# Side-chain changes in a minibinder against a Rheinheimera NTP-binding protein

The target is an NTP-binding protein from an unclassified Rheinheimera, possibly a single domain of it.

Target sequence: MLEIKQQGATVEFSGELNCNTVVKHWPFKLLDTLPKQAEFNLGKLRHVDTAGLAWLLQQLAQANKKGIVLRFTQMPTQLRNLAAVSDVLPLLPTD

Starting binder sequence: MSEEERRELRRRRDRLAARILALFARFARRRGDTAEVLEYAGEAAFAIALPPGPPSEEVVEVVREIYRRLVRPEDDTEEDRREFEEILRELLQ

Backbone model:
């Protein structure tokens, strides 16, 4: 189960971000309403697979095209490890 | 196809998607232009990992087209091409 809640410039993700949950959020229409500086808070994600990581990369690319400076905050260890194994961790907009 | 076979297929596609991300991350590091590479890497990994996806042959064609758009001739090494073709070959299994 995946829940997505927006509060101002922060989008909070909780639950599972995987091949079964991301399909309902493609395209991710919430991205169209974000301010020019925005944050994905990932701290409540319990599990992310490679489809979920790929989905996050797509949102980062789309935000860049829209001129939105997007940051990822509170990345859980499981997601950091997946991003590191996939060699994309240095490319992510983390603190 | 049994439930166990479906789970194994998903696991295999997930691993192949991770390998394509790693390959494209190497291109991003060499080019210094991360935005375009992240877009294409995400698109390719998404096509591989997202069940129920298109048939494997269709996925392979999508990923080849992405590779063609992304990889410039000066960035295309024999080692990287070999890894790419191995990923595609395994995807068809």
């Amino acid at each position: 189960m995946l829940e997505i809640k927006q509060q101002g410039a922060t989008v909070e993700f909780s639950g599972e971000l995987n091949c079964n949950t991301v399909v309902k959020h493609w395209p991710f229409k919430l991205l169209d309403t974000l301010p020019k500086q925005a944050e994905f808070n990932l701290g409540k994600l319990r599990h992310v697979d490679t489809a979920g990581l790929a989905w996050l990369l797509q949102q980062l690319a789309q935000a860049n095209k829209k001129g939105i400076v997007l940051r990822f905050t509170q990345m859980p260890t499981q997601l950091r490890n997946l991003a590191a194994v996939s060699d994309v961790l240095p490319l992510l907009p983390t603190d | 196809m049994s439930e166990e076979e479906r789970r194994e297929l998903r696991r295999r596609r997930d691993r192949l998607a991770a390998r394509i991300l790693a390959l494209f991350a190497r291109f991003a590091r060499r080019r210094g232009d991360t935005a375009e590479v992240l877009e294409y890497a995400g698109e390719a990994a998404f096509a591989i990992a997202l069940p129920p996806g298109p048939p494997s042959e269709e996925v392979v064609e999508v990923v080849r087209e992405i590779y063609r758009r992304l990889v410039r001739p000066e960035d295309d090494t024999e080692e990287d091409r070999r890894e790419f073709e191995e990923i595609l070959r395994e995807l068809l299994q």

All structures and binding effects described here are computed, and none has been measured.

1. What does A17S, in the binder's first helix, do to the starting design? Prediction: The change is expected to weaken binding. Ser17 rests against the target's Thr50 just as alanine did, and its hydroxyl gains no hydrogen bond to the target, so it may add polarity without any return. The starting design remains the template, the best design so far and the basis of the next variant.

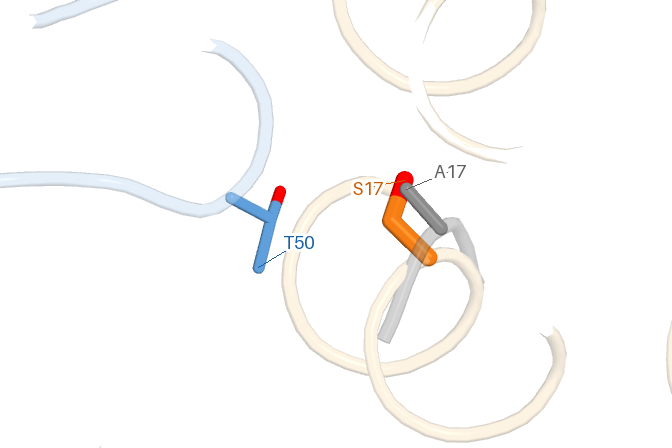
The A17S change beside target Thr50, with the old side chain in gray, the new one in orange and target residues in blue. In every panel, a dashed line is a polar contact in that particular model; the description keeps to bonds found in a majority of the models.

2. How does A45G, in the second helix, affect binding? Prediction: It is predicted to strengthen binding. Alanine and glycine both only graze the target's Ala54, so the contacts do not explain the gain, though losing the methyl group may let the helix settle more comfortably. This variant becomes the template.

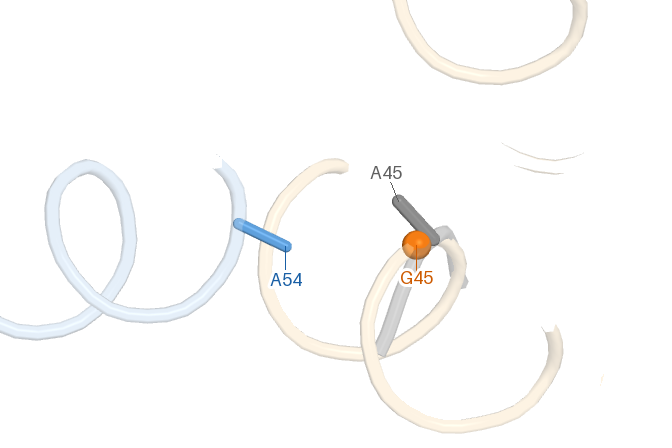
The A45G change and target Ala54.

3. What follows from L38H, also in the second helix? Prediction: Binding is predicted to diminish sharply. Leu38 lies against the target's Leu60 and Leu91. Histidine keeps both, reaches Leu57 and hydrogen-bonds to the Leu91 backbone, while binder Ala25 picks up target Val88. Despite the added contacts, a polar ring is probably a poor match for this cluster of leucines. The template keeps leucine.

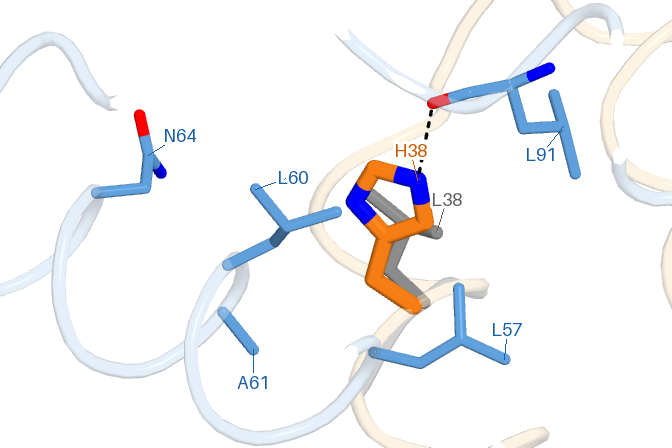
The L38H change among target Leu57, Leu60, Ala61, Asn64 and Leu91.

4. How does the second-helix pair L38I/F46V fare? Prediction: Together the changes are predicted to boost binding. Ile38 adds the target's Leu57 to Leu60 and Leu91 while staying hydrophobic. Val46 gives up phenylalanine's contacts with target Val22 and Trp26 and meets Ala54 and Gln58 instead. Fuller coverage of the leucines is a plausible cause, but neither change is tested alone. Both enter the template.

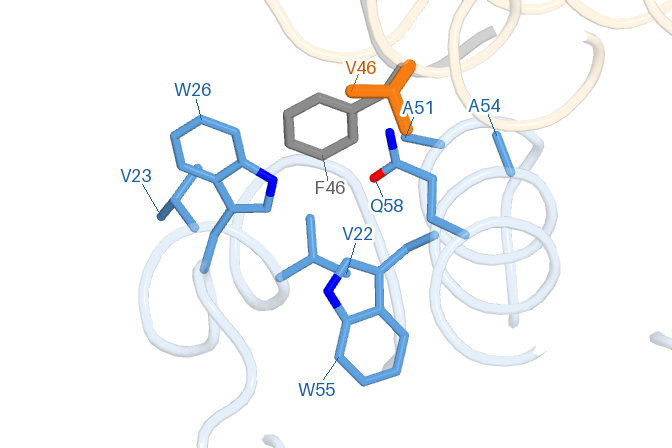
The F46V change, with target residues including Val22, Trp26, Ala54 and Gln58.

5. What is the effect of I38A/E43K, in the same helix? Prediction: This pair is predicted to weaken binding greatly. Of the target's three leucines, Ala38 reaches only Leu91. Glu43 hardly touched target Gln58, whereas Lys43 makes a backbone hydrogen bond to it but brings a positive charge near target Lys65. Binder Ala28 also loses Leu91, and Val46 loses Gln58. Lost hydrophobic contact and charge repulsion could both contribute, and neither change is kept.

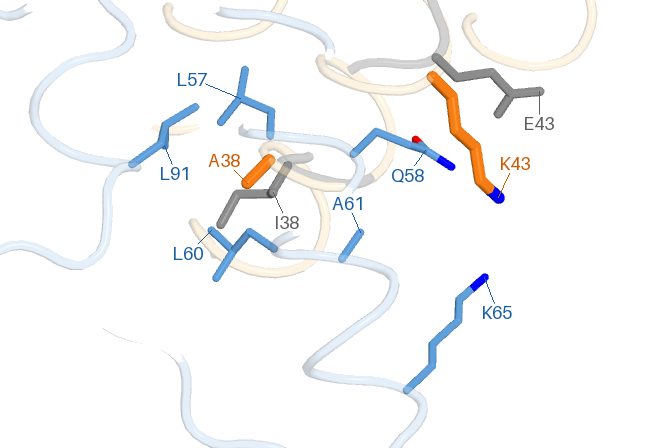
The I38A/E43K changes, with target Leu57, Gln58, Leu60, Ala61, Lys65 and Leu91.

6. What happens with A17L/L50Q, in the first helix and the loop after the second? Prediction: A large loss of binding is predicted. Leu17 extends from the target's Thr50 to Ala51. Leu50 covered target Cys19 and Val23, but glutamine only brushes Val23 and Trp26. Among other shifts, binder Val46 leaves Ala54 and Ala49 leaves Ala51. Either a polar loop residue or crowding at position 17 may be responsible. The template stands.

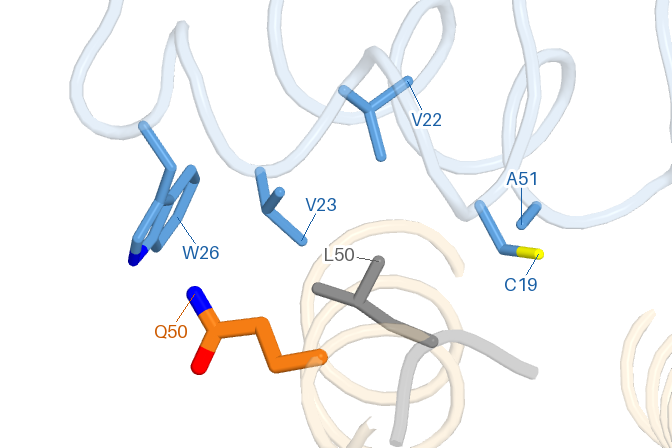
The L50Q change near target Cys19, Val22, Val23, Trp26 and Ala51.

7. How does the binder respond to A25V, in the first helix? Prediction: The change is predicted to diminish binding severely. Ala25 touches the target's Asp87, and valine adds Val88 and Leu91. However, binder Leu21 loses target Leu53, Ala28 loses Leu91, and Arg29 loses its salt bridge to Asp87. The branched side chain seems to prop the helix away from its other partners, and the template retains alanine.

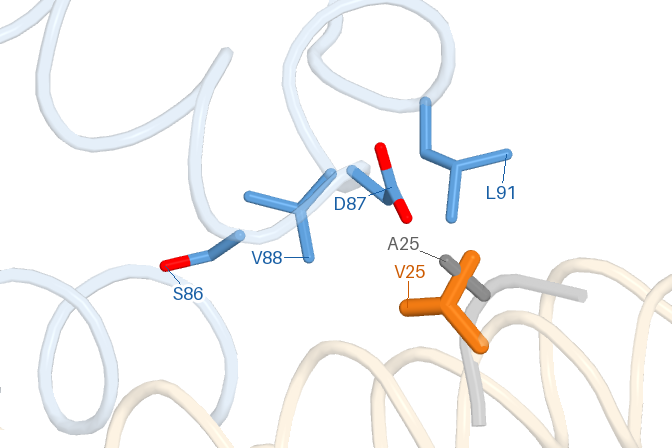
The A25V change beside target Ser86, Asp87, Val88 and Leu91.

8. What does V46Y do in the second helix? Prediction: It is predicted to leave binding about the same. Tyrosine keeps the target's Gln58 and trades Ala54 for Val22 and Trp55. Binder Gly42 gains a backbone hydrogen bond to Gln58 and Pro51 meets target Cys19, but the Arg29 salt bridge to target Asp87 disappears. There is evidently room for a ring here, with gains and losses perhaps cancelling. Valine stays in the template.

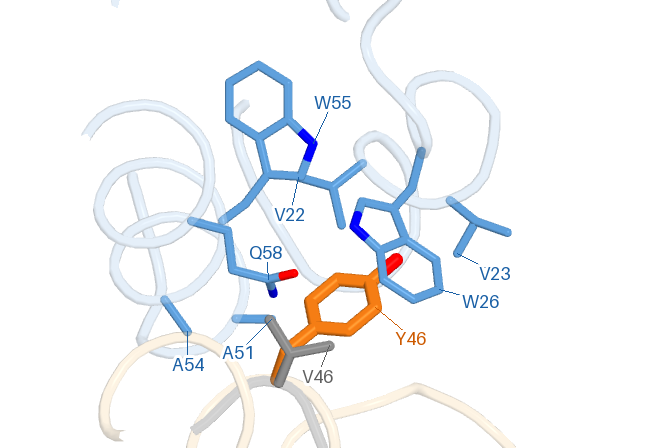
The V46Y change, with target residues including Val22, Ala54, Trp55 and Gln58.

9. What comes of R29Q/G45H, one change in each helix? Prediction: Binding is predicted to weaken drastically. The variant has no reliable modelled position on the target, so its contacts are unknown. Glutamine lacks the charge that paired Arg29 with target Asp87, and histidine adds bulk facing target Ala54, where glycine outperformed even alanine. Either could matter, and both are dropped.

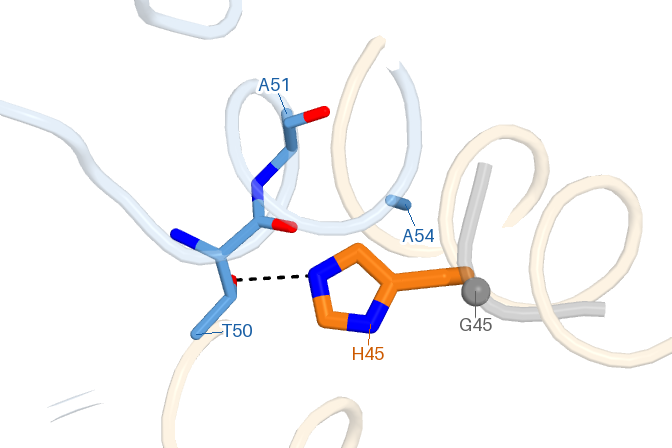
The G45H change near target Thr50, Ala51 and Ala54.

10. How does D14G/A25F, in the first helix, compare with the template? Prediction: It is predicted to diminish binding steeply, and the complex cannot be modelled with confidence. In the template, Asp14 makes several hydrogen bonds with the target's Thr50, despite lying near the like-charged Asp49. Glycine cannot supply the side-chain bonds, and phenylalanine may crowd the site by target Asp87, as valine seemed to. The template is unchanged.

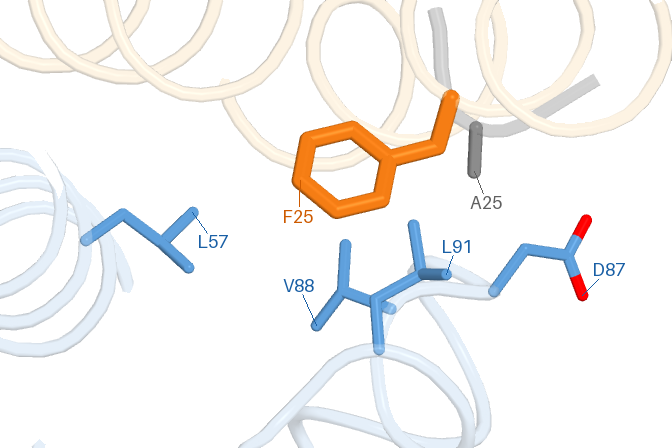
The A25F change with target Leu57, Asp87, Val88 and Leu91.

11. What about A25E/G42Q, which alters both helices? Prediction: Much weaker binding is predicted, with no dependable binding arrangement. Glu25 would put a negative charge where alanine touches the target's Asp87. Gln42 would need space where glycine skims target Ala54, Leu57 and Gln58. Repulsion and crowding are both plausible, and neither change is carried forward.

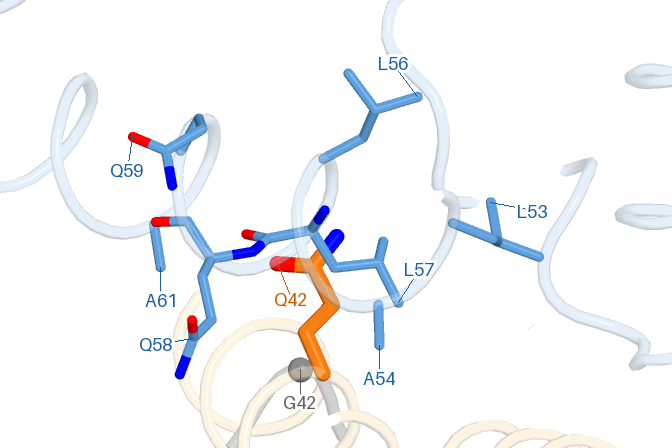
The G42Q change, with the variant laid onto the earlier design's pose, near target residues including Ala54, Leu57 and Gln58.

12. Where does L21V/V46T, spanning the two helices, leave binding? Prediction: The pair is predicted to weaken it substantially. Leu21 nestles against the target's Leu53, Leu57 and Ser86, while the shorter valine only grazes Leu57, Ser86 and Val88. Thr46 keeps target Ala54, adds Trp26 and hydrogen-bonds to Gln58. Binder Ala22 loses its backbone bond to Ser86, and Leu50 loses target Val23. Valine's short reach is a likely cause, though it is not isolated. The template stands.

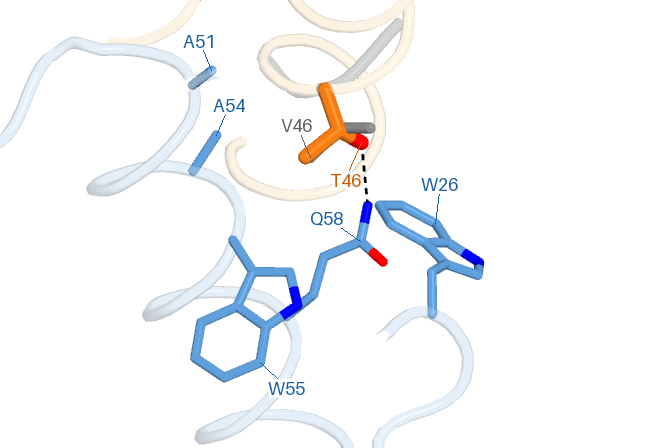
The V46T change beside target Trp26, Ala51, Ala54, Trp55 and Gln58.

13. What results from A18R/V46F, again with one change per helix? Prediction: This variant is predicted to strengthen binding. Ala18 scarcely reached the target's Thr50 and Ser86, but the long arginine lies against Thr50 and Leu82. Phe46 keeps target Ala54 and Gln58 and adds Val22, Trp26 and Trp55, a largely nonpolar patch suited to a ring. Binder Gly42 gains a backbone hydrogen bond to Gln58 and Pro51 meets Cys19, while Asp14 loses one bond to Thr50 and Ala22 loses some contact with Ser86. The credit cannot be divided, and both changes join the template.

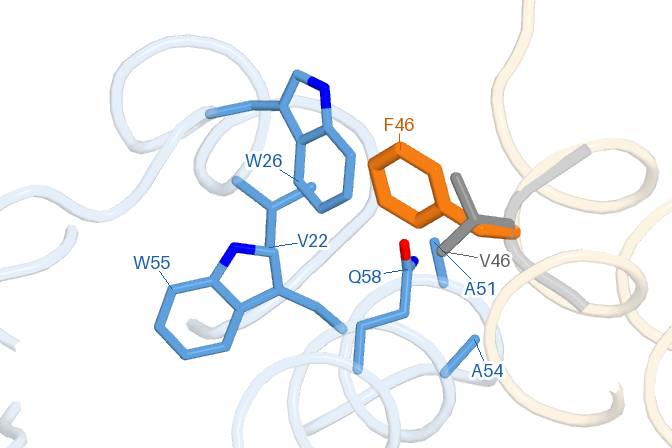
The V46F change among target Val22, Trp26, Ala51, Ala54, Trp55 and Gln58.

14. How does A22S, in the first helix, affect binding? Prediction: Essentially no change in binding is predicted. Serine preserves the backbone hydrogen bond to the target's Ser86 and the contact with Asp87, and adds a hydrogen bond to Asp87. That bond may merely repay the cost of taking the hydroxyl out of water. The template keeps alanine.

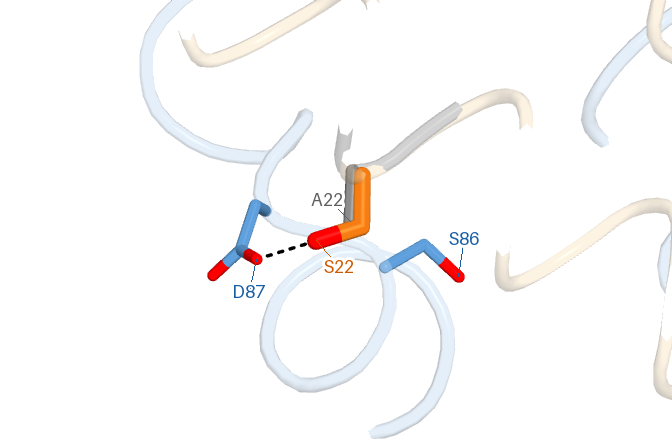
The A22S change next to target Ser86 and Asp87.

15. What does T34W/A49M do, at opposite ends of the second helix? Prediction: It is predicted to diminish binding. Thr34 touches the target's Leu91, whereas tryptophan finds no stable partner. Met49 spreads from target Ala51 to Asp49 and Thr50. Binder Ile38 and Glu39 gain contacts, but Asp14 fits less closely against Thr50, Gly42 loses its bond to Gln58, and Leu50 leaves Val23. The added bulk may shift the binder, and neither change is kept.

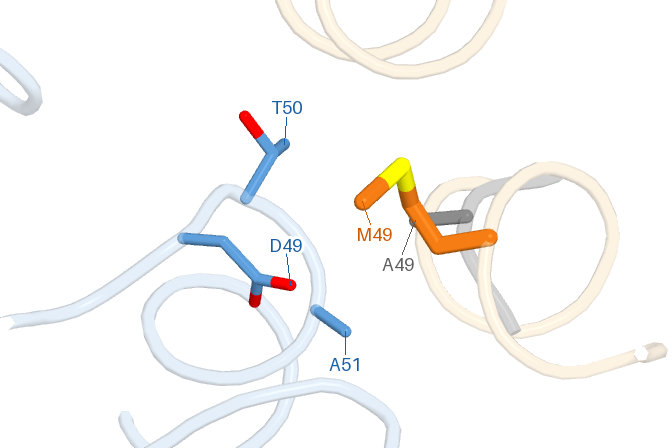
The A49M change with target Asp49, Thr50 and Ala51.

16. How does G42V/F46Y, in the second helix, fare? Prediction: Binding is predicted to weaken greatly. Val42 presses against the target's Ala54, Leu57 and Gln58 but lacks glycine's backbone bond to Gln58. Tyr46 hydrogen-bonds to Gln58 and keeps Trp26 and Trp55, losing Val22 and Ala54. Although binder Asp14 and Arg29 gain hydrogen bonds, Leu21 loses target Leu53 and Ser86, and Ile38 loses Leu60. Since tyrosine was tolerated in variant 8, valine acting as a wedge is the likelier cause. The template stays.

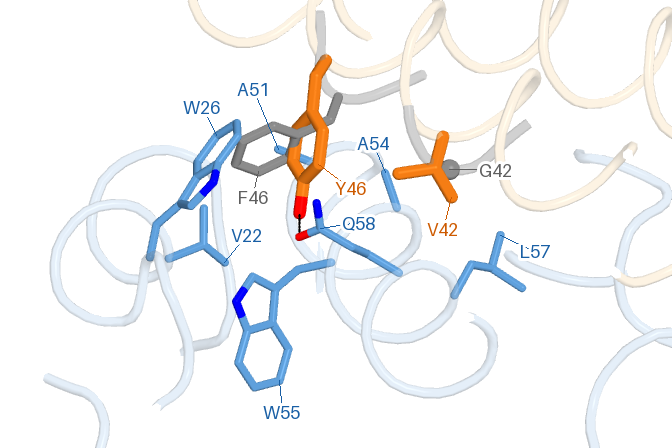
The G42V/F46Y changes, with target residues including Val22, Trp26, Ala54, Trp55, Leu57 and Gln58.

17. What follows from E39N/G42P, in the same helix? Prediction: The pair is predicted to diminish binding sharply. Glu39 lies against the target's Ala61 and forms a salt bridge with Lys65, while neutral asparagine hardly reaches either. Pro42 touches target Leu57 and Gln58 but loses the backbone bond and may distort the helix. Despite a few new contacts elsewhere, binder Leu21 loses Leu53 and Ser86, and Ile38 loses Leu57. Neither change is adopted.

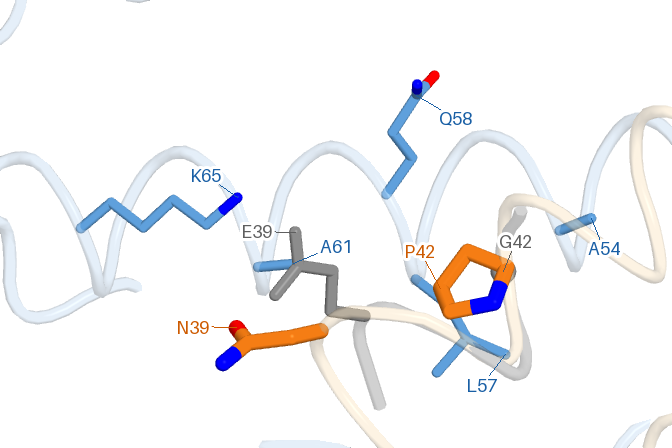
The E39N/G42P changes beside target Ala54, Leu57, Gln58, Ala61 and Lys65.

The best design overall is variant 13, which is predicted to bind far more strongly than the starting design and has a confidently modelled interface. Its net changes are A18R/L38I/A45G, with position 46 back at phenylalanine.

Final binder sequence: MSEEERRELRRRRDRLARRILALFARFARRRGDTAEVIEYAGEAGFAIALPPGPPSEEVVEVVREIYRRLVRPEDDTEEDRREFEEILRELLQ

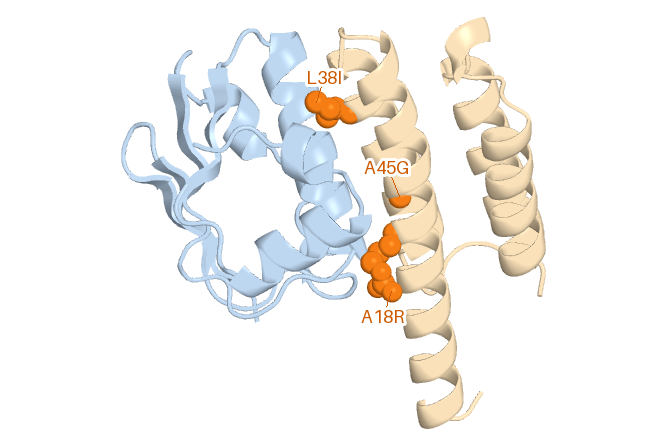
The whole final complex, with the target in pale blue, the binder in pale orange and side chains that differ from the start as orange spheres.

Against this target, the predictions favor aliphatic side chains with enough reach to cover its hydrophobic surface: binder Leu21 at target Leu53, Ile38 at Leu57, Leu60 and Leu91, and Leu50 at Cys19 and Val23. Position 46, facing target Val22, Trp26 and Trp55, is more tolerant, accepting phenylalanine, valine or tyrosine. The favored design also has Asp14 hydrogen-bonded to target Thr50, Arg18 reaching Leu82, and Glu39 paired with Lys65, though none of these is tested alone.

Where the binder's helices run close to the target, the predictions favor small residues: alanine at 17 and 25, alanine or serine at 22, and glycine at 42 and 45. They argue against bulk at 25, 42 and 45, shorter or polar replacements at 21, 38 and 50, and new like charges beside target Asp87 or Lys65, although much of this evidence comes from paired changes. An extra contact or hydrogen bond is not enough to boost predicted binding, particularly when neighboring contacts are lost in exchange.